# Designing a minibinder against a DUF4760 protein

Picture an arginine projecting from a helix, its long side chain tipped with hydrogen-bond donors. It marks a largely helical site, part greasy and part charged, on our target, a DUF4760 domain-containing protein from Actinomycetes.

Here is the target: MSVNWDAVGAVSDGISATIVTIACVYAYFQLREARVNRHLTALLAFQEKYHSIEAREFRRRLLSKEFGSPEEFDADRLSREDFHRFWQMLDQLEVLGVLVEKRHIDIDLVIACFHRSPPMVWAAVKPYIEARRATASPLESVHLENLVQRYRRSAGLPADFWDRLGVR

And here is our 78-residue starting binder: DDDDDDDDAMIEKFFSGMSKKQLRKLEKKFLKAGENNEKLSLEDQILLVLYSLWVVRRRKKGKATPLGEKVLDAMNGP

A model of the two together, with the target as the first chain:
Amino acid sequence: MSVNWDAVGAVSDGISATIVTIACVYAYFQLREARVNRHLTALLAFQEKYHSIEAREFRRRLLSKEFGSPEEFDADRLSREDFHRFWQMLDQLEVLGVLVEKRHIDIDLVIACFHRSPPMVWAAVKPYIEARRATASPLESVHLENLVQRYRRSAGLPADFWDRLGVR
Amino acid sequence: DDDDDDDDAMIEKFFSGMSKKQLRKLEKKFLKAGENNEKLSLEDQILLVLYSLWVVRRRKKGKATPLGEKVLDAMNGP
């Protein structure tokens, strides 16, 4: 499949939505040989699962403090369904953190695909995770924590990004 | 790394080469999808990733795109 921008420009803007989409996919294929895109298929699968309606709703409930403040949060008090969604969410974020640490995925791509969500989730669960580290799981969610630190060091976040998260 | 610079240039060339009407249609499509919790086709998911990366990269250059920030909030919000 081949798209020529001159040919697109000669065709009416009204016909061109499909041609523009094909051009975008073609540009993606030219870019996928770039090393930043080597794991893009896996990242799209993560993004789709992470941003499913059910997962977004669980995060909205967590971040609106339905389960209490961060200091009150306790995964053992969740329903069975919410318990599985909680650990699935953390497992996904932990893997994402590992991929950034191993430089398989660029932090800019993570910020593009997940936006404010990893720092907001970390802020909501940090006291709970730190308590788990002290008693049973000393390495729990360390890669998510490292990912949040990479967000803090990243240039290009809006100036008010951190003011709204409560993450310090 | 020359490959990273080429990728940035290609992403910038692609989105800056779109007409304002084409770009606006794309952005409104994503905003509507985010507001309505619509599932995107694979092609549109790929395009969203590239668009989102373009927004992040322009932000790093001090060329923020306010509609782009709204798209990221709508599609990738908490």
């Amino acid at each position: 499949m081949s798209v020529n921008w001159d040919a697109v420009g000669a065709v009416s803007d009204g016909i061109s939505a499909t041609i523009v989409t094909i051009a975008c996919v073609y540009a993606y294929f030219q870019l996928r040989e770039a090393r930043v895109n080597r794991h893009l298929t896996a990242l799209l699968a993560f993004q789709e699962k992470y941003h499913s309606i059910e997962a977004r709703e669980f995060r909205r409930r967590l971040l609106s403090k339905e389960f209490g403040s961060p200091e009150e949060f306790d995964a053992d008090r969740l329903s069975r369904e919410d318990f599985h969604r909680f650990w699935q969410m953390l497992d996904q974020l932990e893997v994402l953190g590992v991929l950034v640490e191993k430089r398989h995925i660029d932090i800019d791509l993570v910020i593009a695909c997940f936006h404010r969500s990893p720092p907001m989730v970390w802020a909501a669960v940090k006291p709970y995770i730190e308590a788990r580290r002290a008693t049973a799981s000393p390495l729990e969610s360390v890669h998510l924590e490292n990912l949040v630190q990479r967000y803090r060091r990243s240039a290009g976040l809006p100036a008010d990004f951190w003011d709204r998260l409560g993450v310090r | 790394d020359d490959d990273d610079d080429d990728d940035d240039a290609m992403i910038e060339k692609f989105f800056s080469g779109m007409s304002k009407k084409q770009l606006r249609k794309l952005e409104k499509k994503f905003l509507k999808a985010g507001e309505n919790n619509e599932k995107l086709s694979l092609e549109d998911q790929i395009l969203l990733v590239l668009y989102s990366l373009w927004v992040v990269r322009r932000r790093k250059k001090g060329k923020a795109t306010p509609l782009g920030e709204k798209v990221l909030d709508a599609m990738n919000g908490p």

Every structure and outcome here is computed, and only experiments could confirm them. Each trial edits the best binder so far, which we call the template.

## Trial 1: S52T, N76R

Due to S52T and N76R, the predicted interaction is badly undermined. Originally, binder Ser52 rests against target Ala112, while binder Asn76 hydrogen-bonds to target Gln47 and the Ala112 backbone. The variant has no reliable pose, so crowding by either larger residue is only a guess.

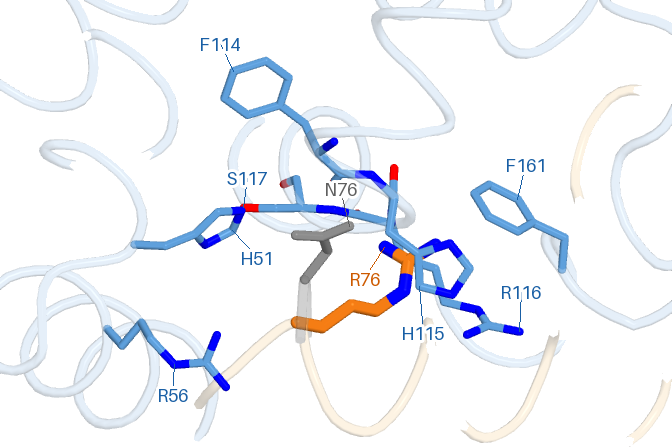
N76R overlaid on the earlier pose near target His51, Arg56 and His115, with the old side chain gray, the new orange and the target blue. Only one of the repeated predictions is pictured each time, with dashes for its possible hydrogen bonds; the description keeps to bonds found in a majority of the models.

## Trial 2: R57F, R59M

The R57F/R59M variant is predicted to bind far less tightly than the template. In the binder's third helix, Arg57 forms salt bridges with target Asp106 and Asp108, and Arg59 hydrogen-bonds to the target's Gly156 backbone. Neither nonpolar side chain can do that, and no convincing complex emerges.

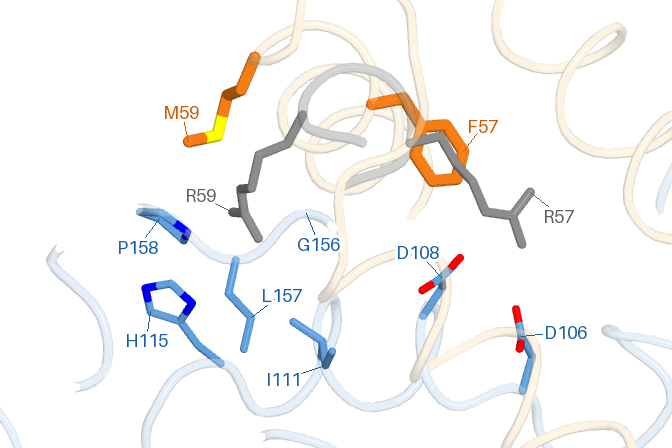
R57F and R59M overlaid on the earlier pose near target Asp106, Asp108 and Gly156.

## Trial 3: D4P, G77A, P78L

With D4P, G77A and P78L, predicted binding moves downward. Binder positions 4 and 77 make little contact either way. Leucine keeps the terminal proline's packing against target Leu63 and Met120 but loses its backbone hydrogen bond to target Arg59. Binder Asn76 also releases target Gln47, suggesting a disturbed tail.

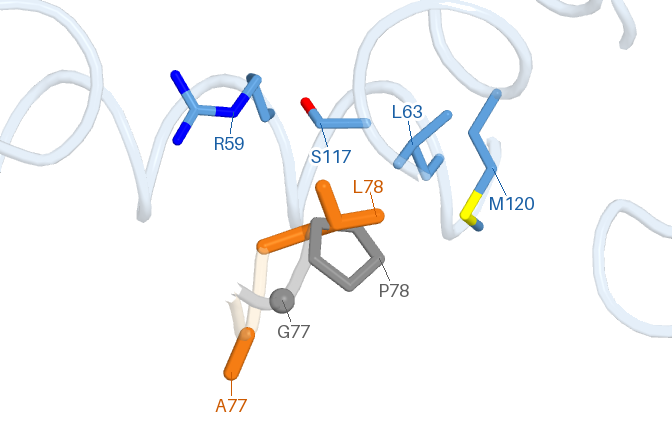
P78L and G77A with target Arg59, Leu63, Ser117 and Met120.

## Trial 4: D6E, D7L, N76F

Owing to D6E, D7L and N76F, the modelled complex strengthens, giving us a new template. Binder position 6 stays unengaged, but Leu7 now meets target Leu31. In the fourth helix, Phe76 trades hydrogen bonds for packing against target Gln47, His51, Cys113 and His115. Either new hydrophobic contact could explain the gain.

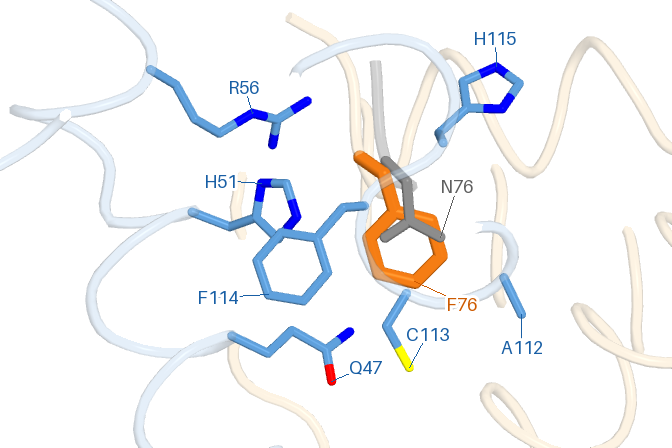
N76F among target Gln47, His51, Cys113 and His115.

## Trial 5: F14M, L53V, V56Y

F14M, L53V and V56Y sharply undermine the predicted interaction. The binder's first helix loses its phenylalanine contact with target Val20 and Ala23, and the shorter Val53 keeps only target Leu109 of three neighbours. Binder Tyr56 adds a hydrogen bond to target Asp108, but the pose shifts, and lost packing probably outweighs it.

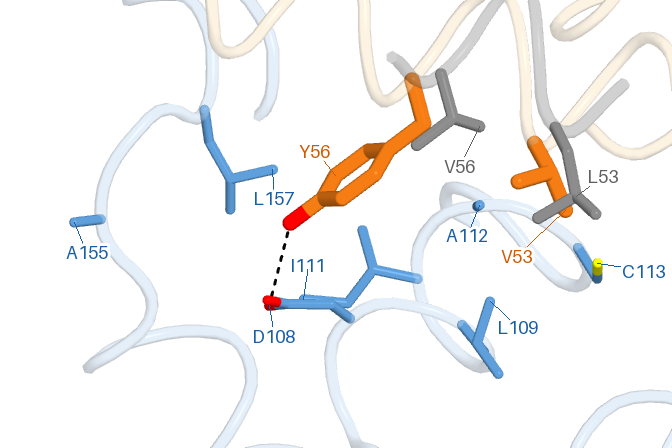
V56Y and L53V near target Asp108, Leu109, Ile111 and Ala112.

## Trial 6: L47Y, M75Y

Taken together, L47Y and M75Y are expected to leave binding much weaker. In the template, binder Leu47 lies against target Cys24, and Met75 only grazes target His51 and Arg56. The variant finds no dependable placement, perhaps because one or both rings lack room.

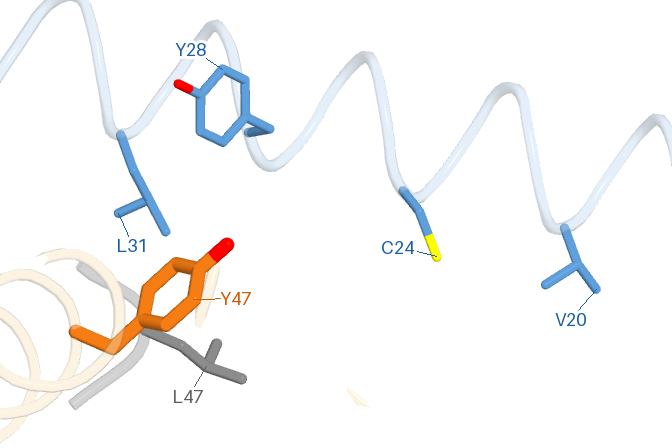
L47Y near target Val20, Cys24, Tyr28 and Leu31.

## Trial 7: L42V, V56L, G77T

For L42V, V56L and G77T, the predicted direction is steeply downward. Binder Leu42 is peripheral, but Val56 nestles against target Ile111 and Ala112, and the Gly77 backbone hydrogen-bonds to target Arg56. Larger residues may suit neither spot, though without a trustworthy pose we cannot tell.

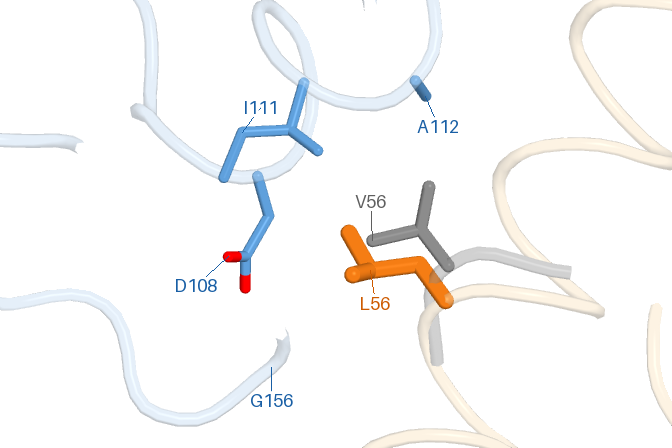
V56L near target Asp108, Ile111 and Ala112.

## Trial 8: E43V, S52K, P78E

Owing to E43V, S52K and P78E, the computed complex weakens greatly. Binder position 43 slides from target Thr21 to Ile22, while Lys52 still touches target Ala112. Binder Glu78 gains a salt bridge to target Arg59 but loses proline's backbone bonds to Arg59 and Ser117. The pose shifts, and the new charge pair apparently cannot compensate.

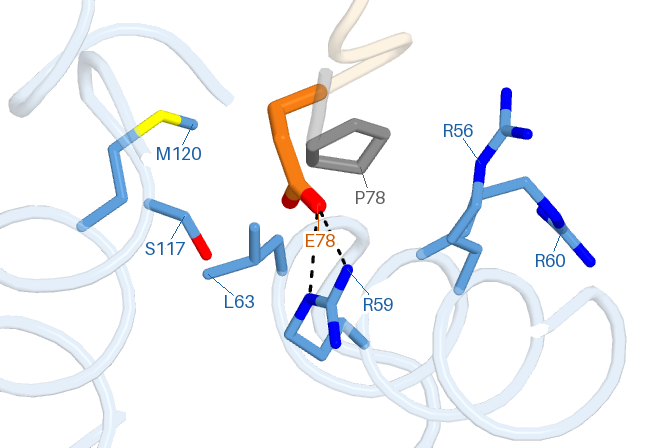
P78E with target Arg59, Arg60, Ser117 and Met120.

## Trial 9: L42F, L72K, P78Q

Due to L42F, L72K and P78Q, the predicted interaction suffers heavily. Binder Phe42 now reaches target Leu44, and Lys72 keeps target His115 while bonding to the Ile111 backbone. Binder Gln78, however, gives up the bond to target Ser117 and all of proline's packing, which plausibly costs more.

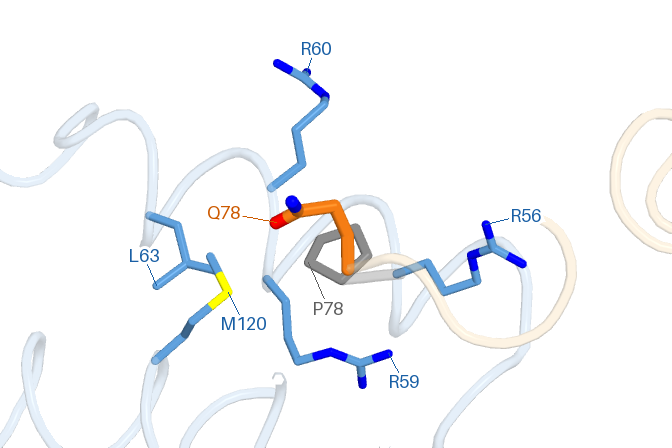
P78Q near target Arg59, Arg60 and Leu63.

## Trial 10: I46V, P78F

The I46V/P78F variant is expected to bind far less tightly. One carbon shorter, binder Val46 no longer reaches target Cys24 and Tyr28. Binder Phe78 retains both backbone bonds but packs only against target Arg60, losing Arg59 and Leu63. Both edits thin the packing, so either could be responsible.

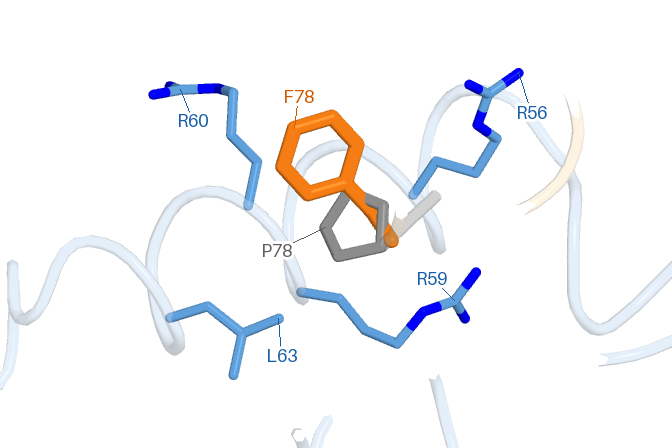
P78F near target Arg59, Arg60 and Leu63.

## Trial 11: F14K, L72Y, G77T

With F14K, L72Y and G77T, predicted binding falls steeply. Lysine brings charge to the binder position facing target Val20 and Ala23, tyrosine adds bulk beside target His115, and threonine restricts a glycine backbone that bonds to target Arg56. No credible pose remains to separate these suspects.

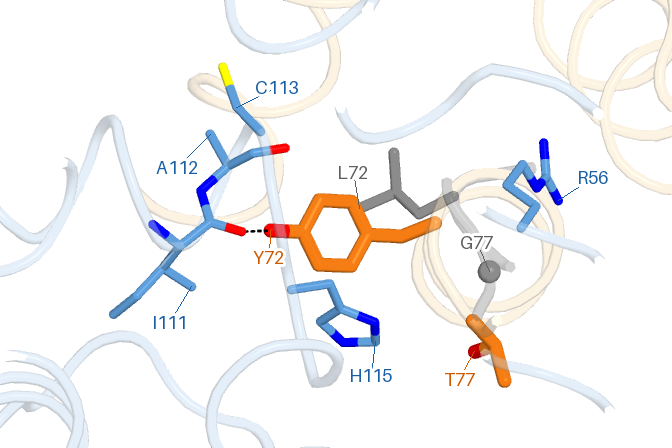
L72Y and G77T near target Arg56, Ala112 and His115.

## Trial 12: M10K, Q45F, D73P

M10K, Q45F and D73P greatly weaken the modelled complex, leaving its arrangement uncertain. In the template, binder Met10 touches target Ala27 and Gln30, Gln45 is free, and Asp73 hydrogen-bonds to target His115. Proline cannot supply that side-chain bond and may also distort the fourth helix.

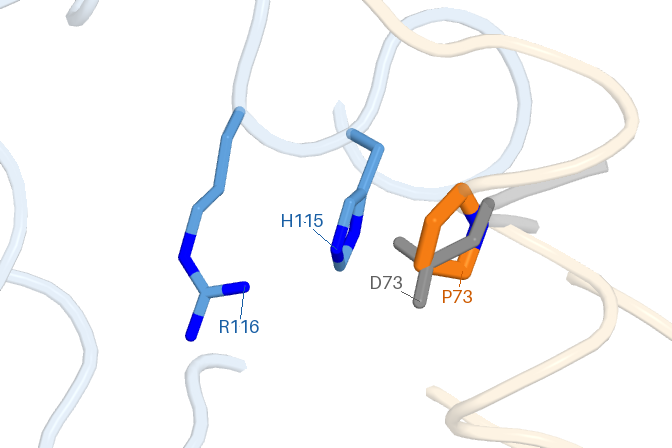
D73P beside target His115 and Arg116.

## Trial 13: F14A, L72M, D73G

Due to F14A, L72M and D73G, the predicted interaction is undermined. Binder Met72 keeps target His115 and adds Ala112, but Ala14 merely brushes target Val20 and Ala23, and Gly73 loses the hydrogen bond to His115. Trimming those two side chains is the likelier cost.

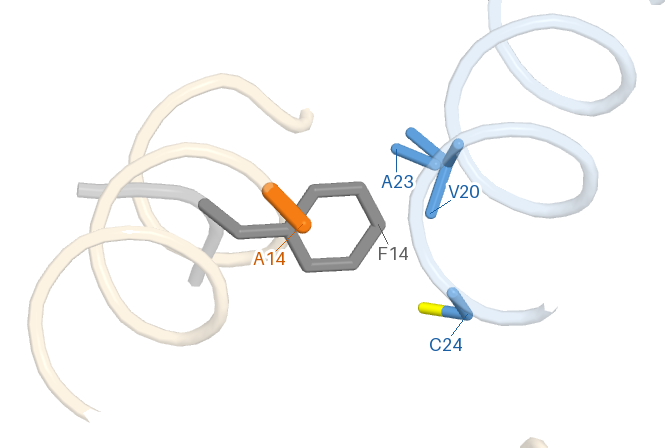
F14A facing target Val20, Ala23 and Cys24.

## Trial 14: D1S, Q45K

The D1S/Q45K variant is predicted to bind more tightly, and it becomes the template. Binder position 1 has no lasting contact either way. In the third helix, Lys45 replaces an idle glutamine and forms a salt bridge with target Glu48, the likeliest source of the gain. Binder Phe76 also picks up a backbone bond to target His51 while leaving His115.

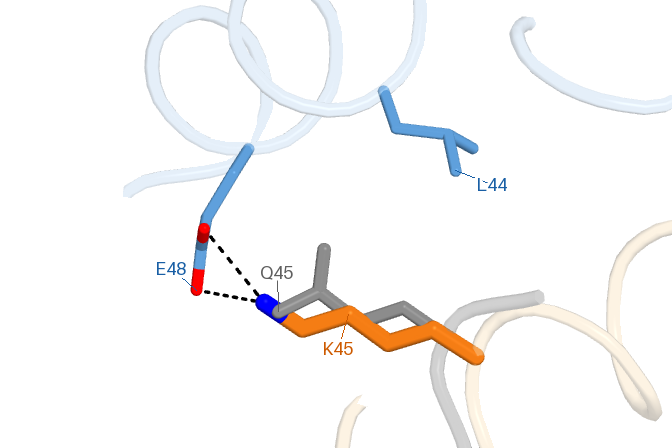
Q45K near target Leu44 and Glu48.

## Trial 15: K45R, V49I, M75Q

For K45R, V49I and M75Q, the predicted direction is downward. Binder Arg45 preserves the bridge to target Glu48, Ile49 adds target Leu44 to Cys113, and Gln75 remains marginal. Binder Phe76 loses its backbone bond to target His51, but otherwise the contacts explain little.

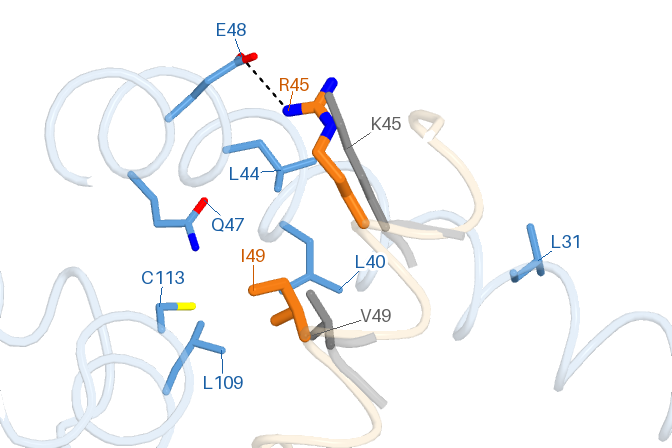
V49I and K45R near target Leu44, Glu48 and Cys113.

## Trial 16: N37W, E43I, L72I

Owing to N37W, E43I and L72I, the computed complex weakens. The binder's loop asparagine touches target Ile53 and hydrogen-bonds to Arg56, whereas tryptophan meets Leu44, Gln47 and Glu48 instead. Binder Ile43 loses target Thr21, and Ile72 keeps His115. The pose shifts, perhaps to accommodate the large ring.

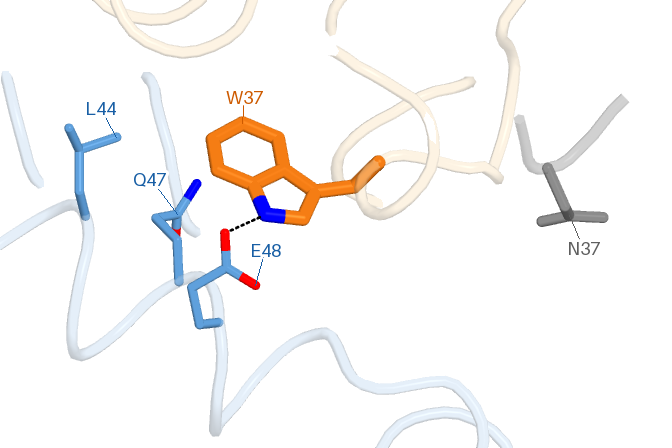
N37W near target Leu44, Gln47 and Glu48, with the old binder overlaid on the new pose.

## Trial 17: E12D, R57K, M75V

With E12D, R57K and M75V, the predicted interaction is reinforced, and we keep all three. Binder position 12 stays unengaged, position 75 still only skims target His51 and Arg56, and Lys57 actually loses the salt bridge to target Asp108. The benefit may be indirect, since binder Ser52 and Arg59 gain hydrogen bonds to the target backbone at Ala112 and Ala155.

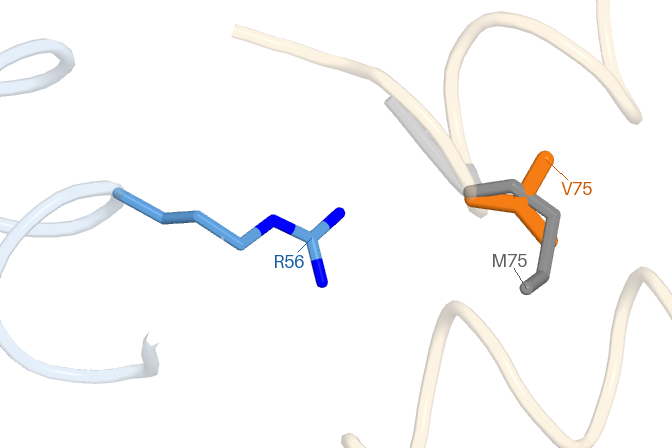
M75V beside target Arg56.

## What this target wants

The best design comes from trial 17 and carries D1S, D6E, D7L, E12D, Q45K, R57K, M75V and N76F. It is predicted to bind far better than the start, with a confidently modelled interface.

Its sequence is: SDDDDELDAMIDKFFSGMSKKQLRKLEKKFLKAGENNEKLSLEDKILLVLYSLWVVKRRKKGKATPLGEKVLDAVFGP

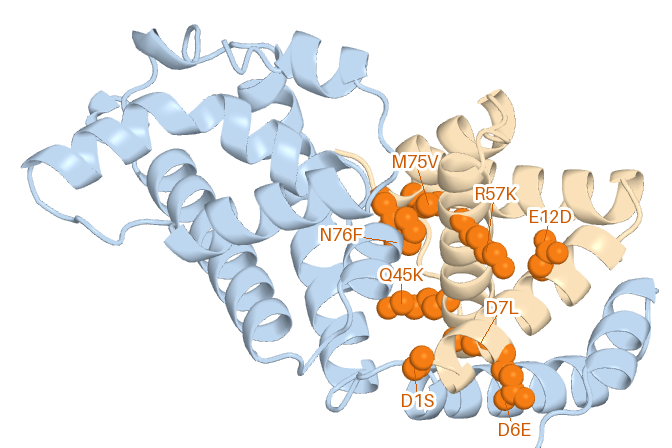
The final complex, with the target pale blue, the binder pale orange and changed side chains as orange spheres.

Because edits always come in groups, these preferences are inferences. The predictions favor a hydrophobic face: binder Leu7 against target Leu31, Ile46 against Tyr28, and Val49, Leu53 and Val56 along target Ile111 to Cys113, with a small serine at binder position 52. They also favor aromatic Phe76 by target His51 and Cys113, Leu72 on His115, and keeping Phe14, although it makes no steady contact in the final model.

Around that face, they favor complementary polar groups: binder Lys45 for target Glu48, Lys60 for Asp108, and Asp73 for His115 and Arg116. Target Arg56 takes hydrogen bonds from binder Asn37 and several backbone groups, while the binder's Gly77 and Pro78 hold the tail against target Arg56, Arg59 and Ser117.

The predictions disfavor replacing that glycine or proline, enlarging binder positions 52 and 56, shortening the hydrophobic side chains at 46 and 53, and buying one new polar contact at the price of established packing.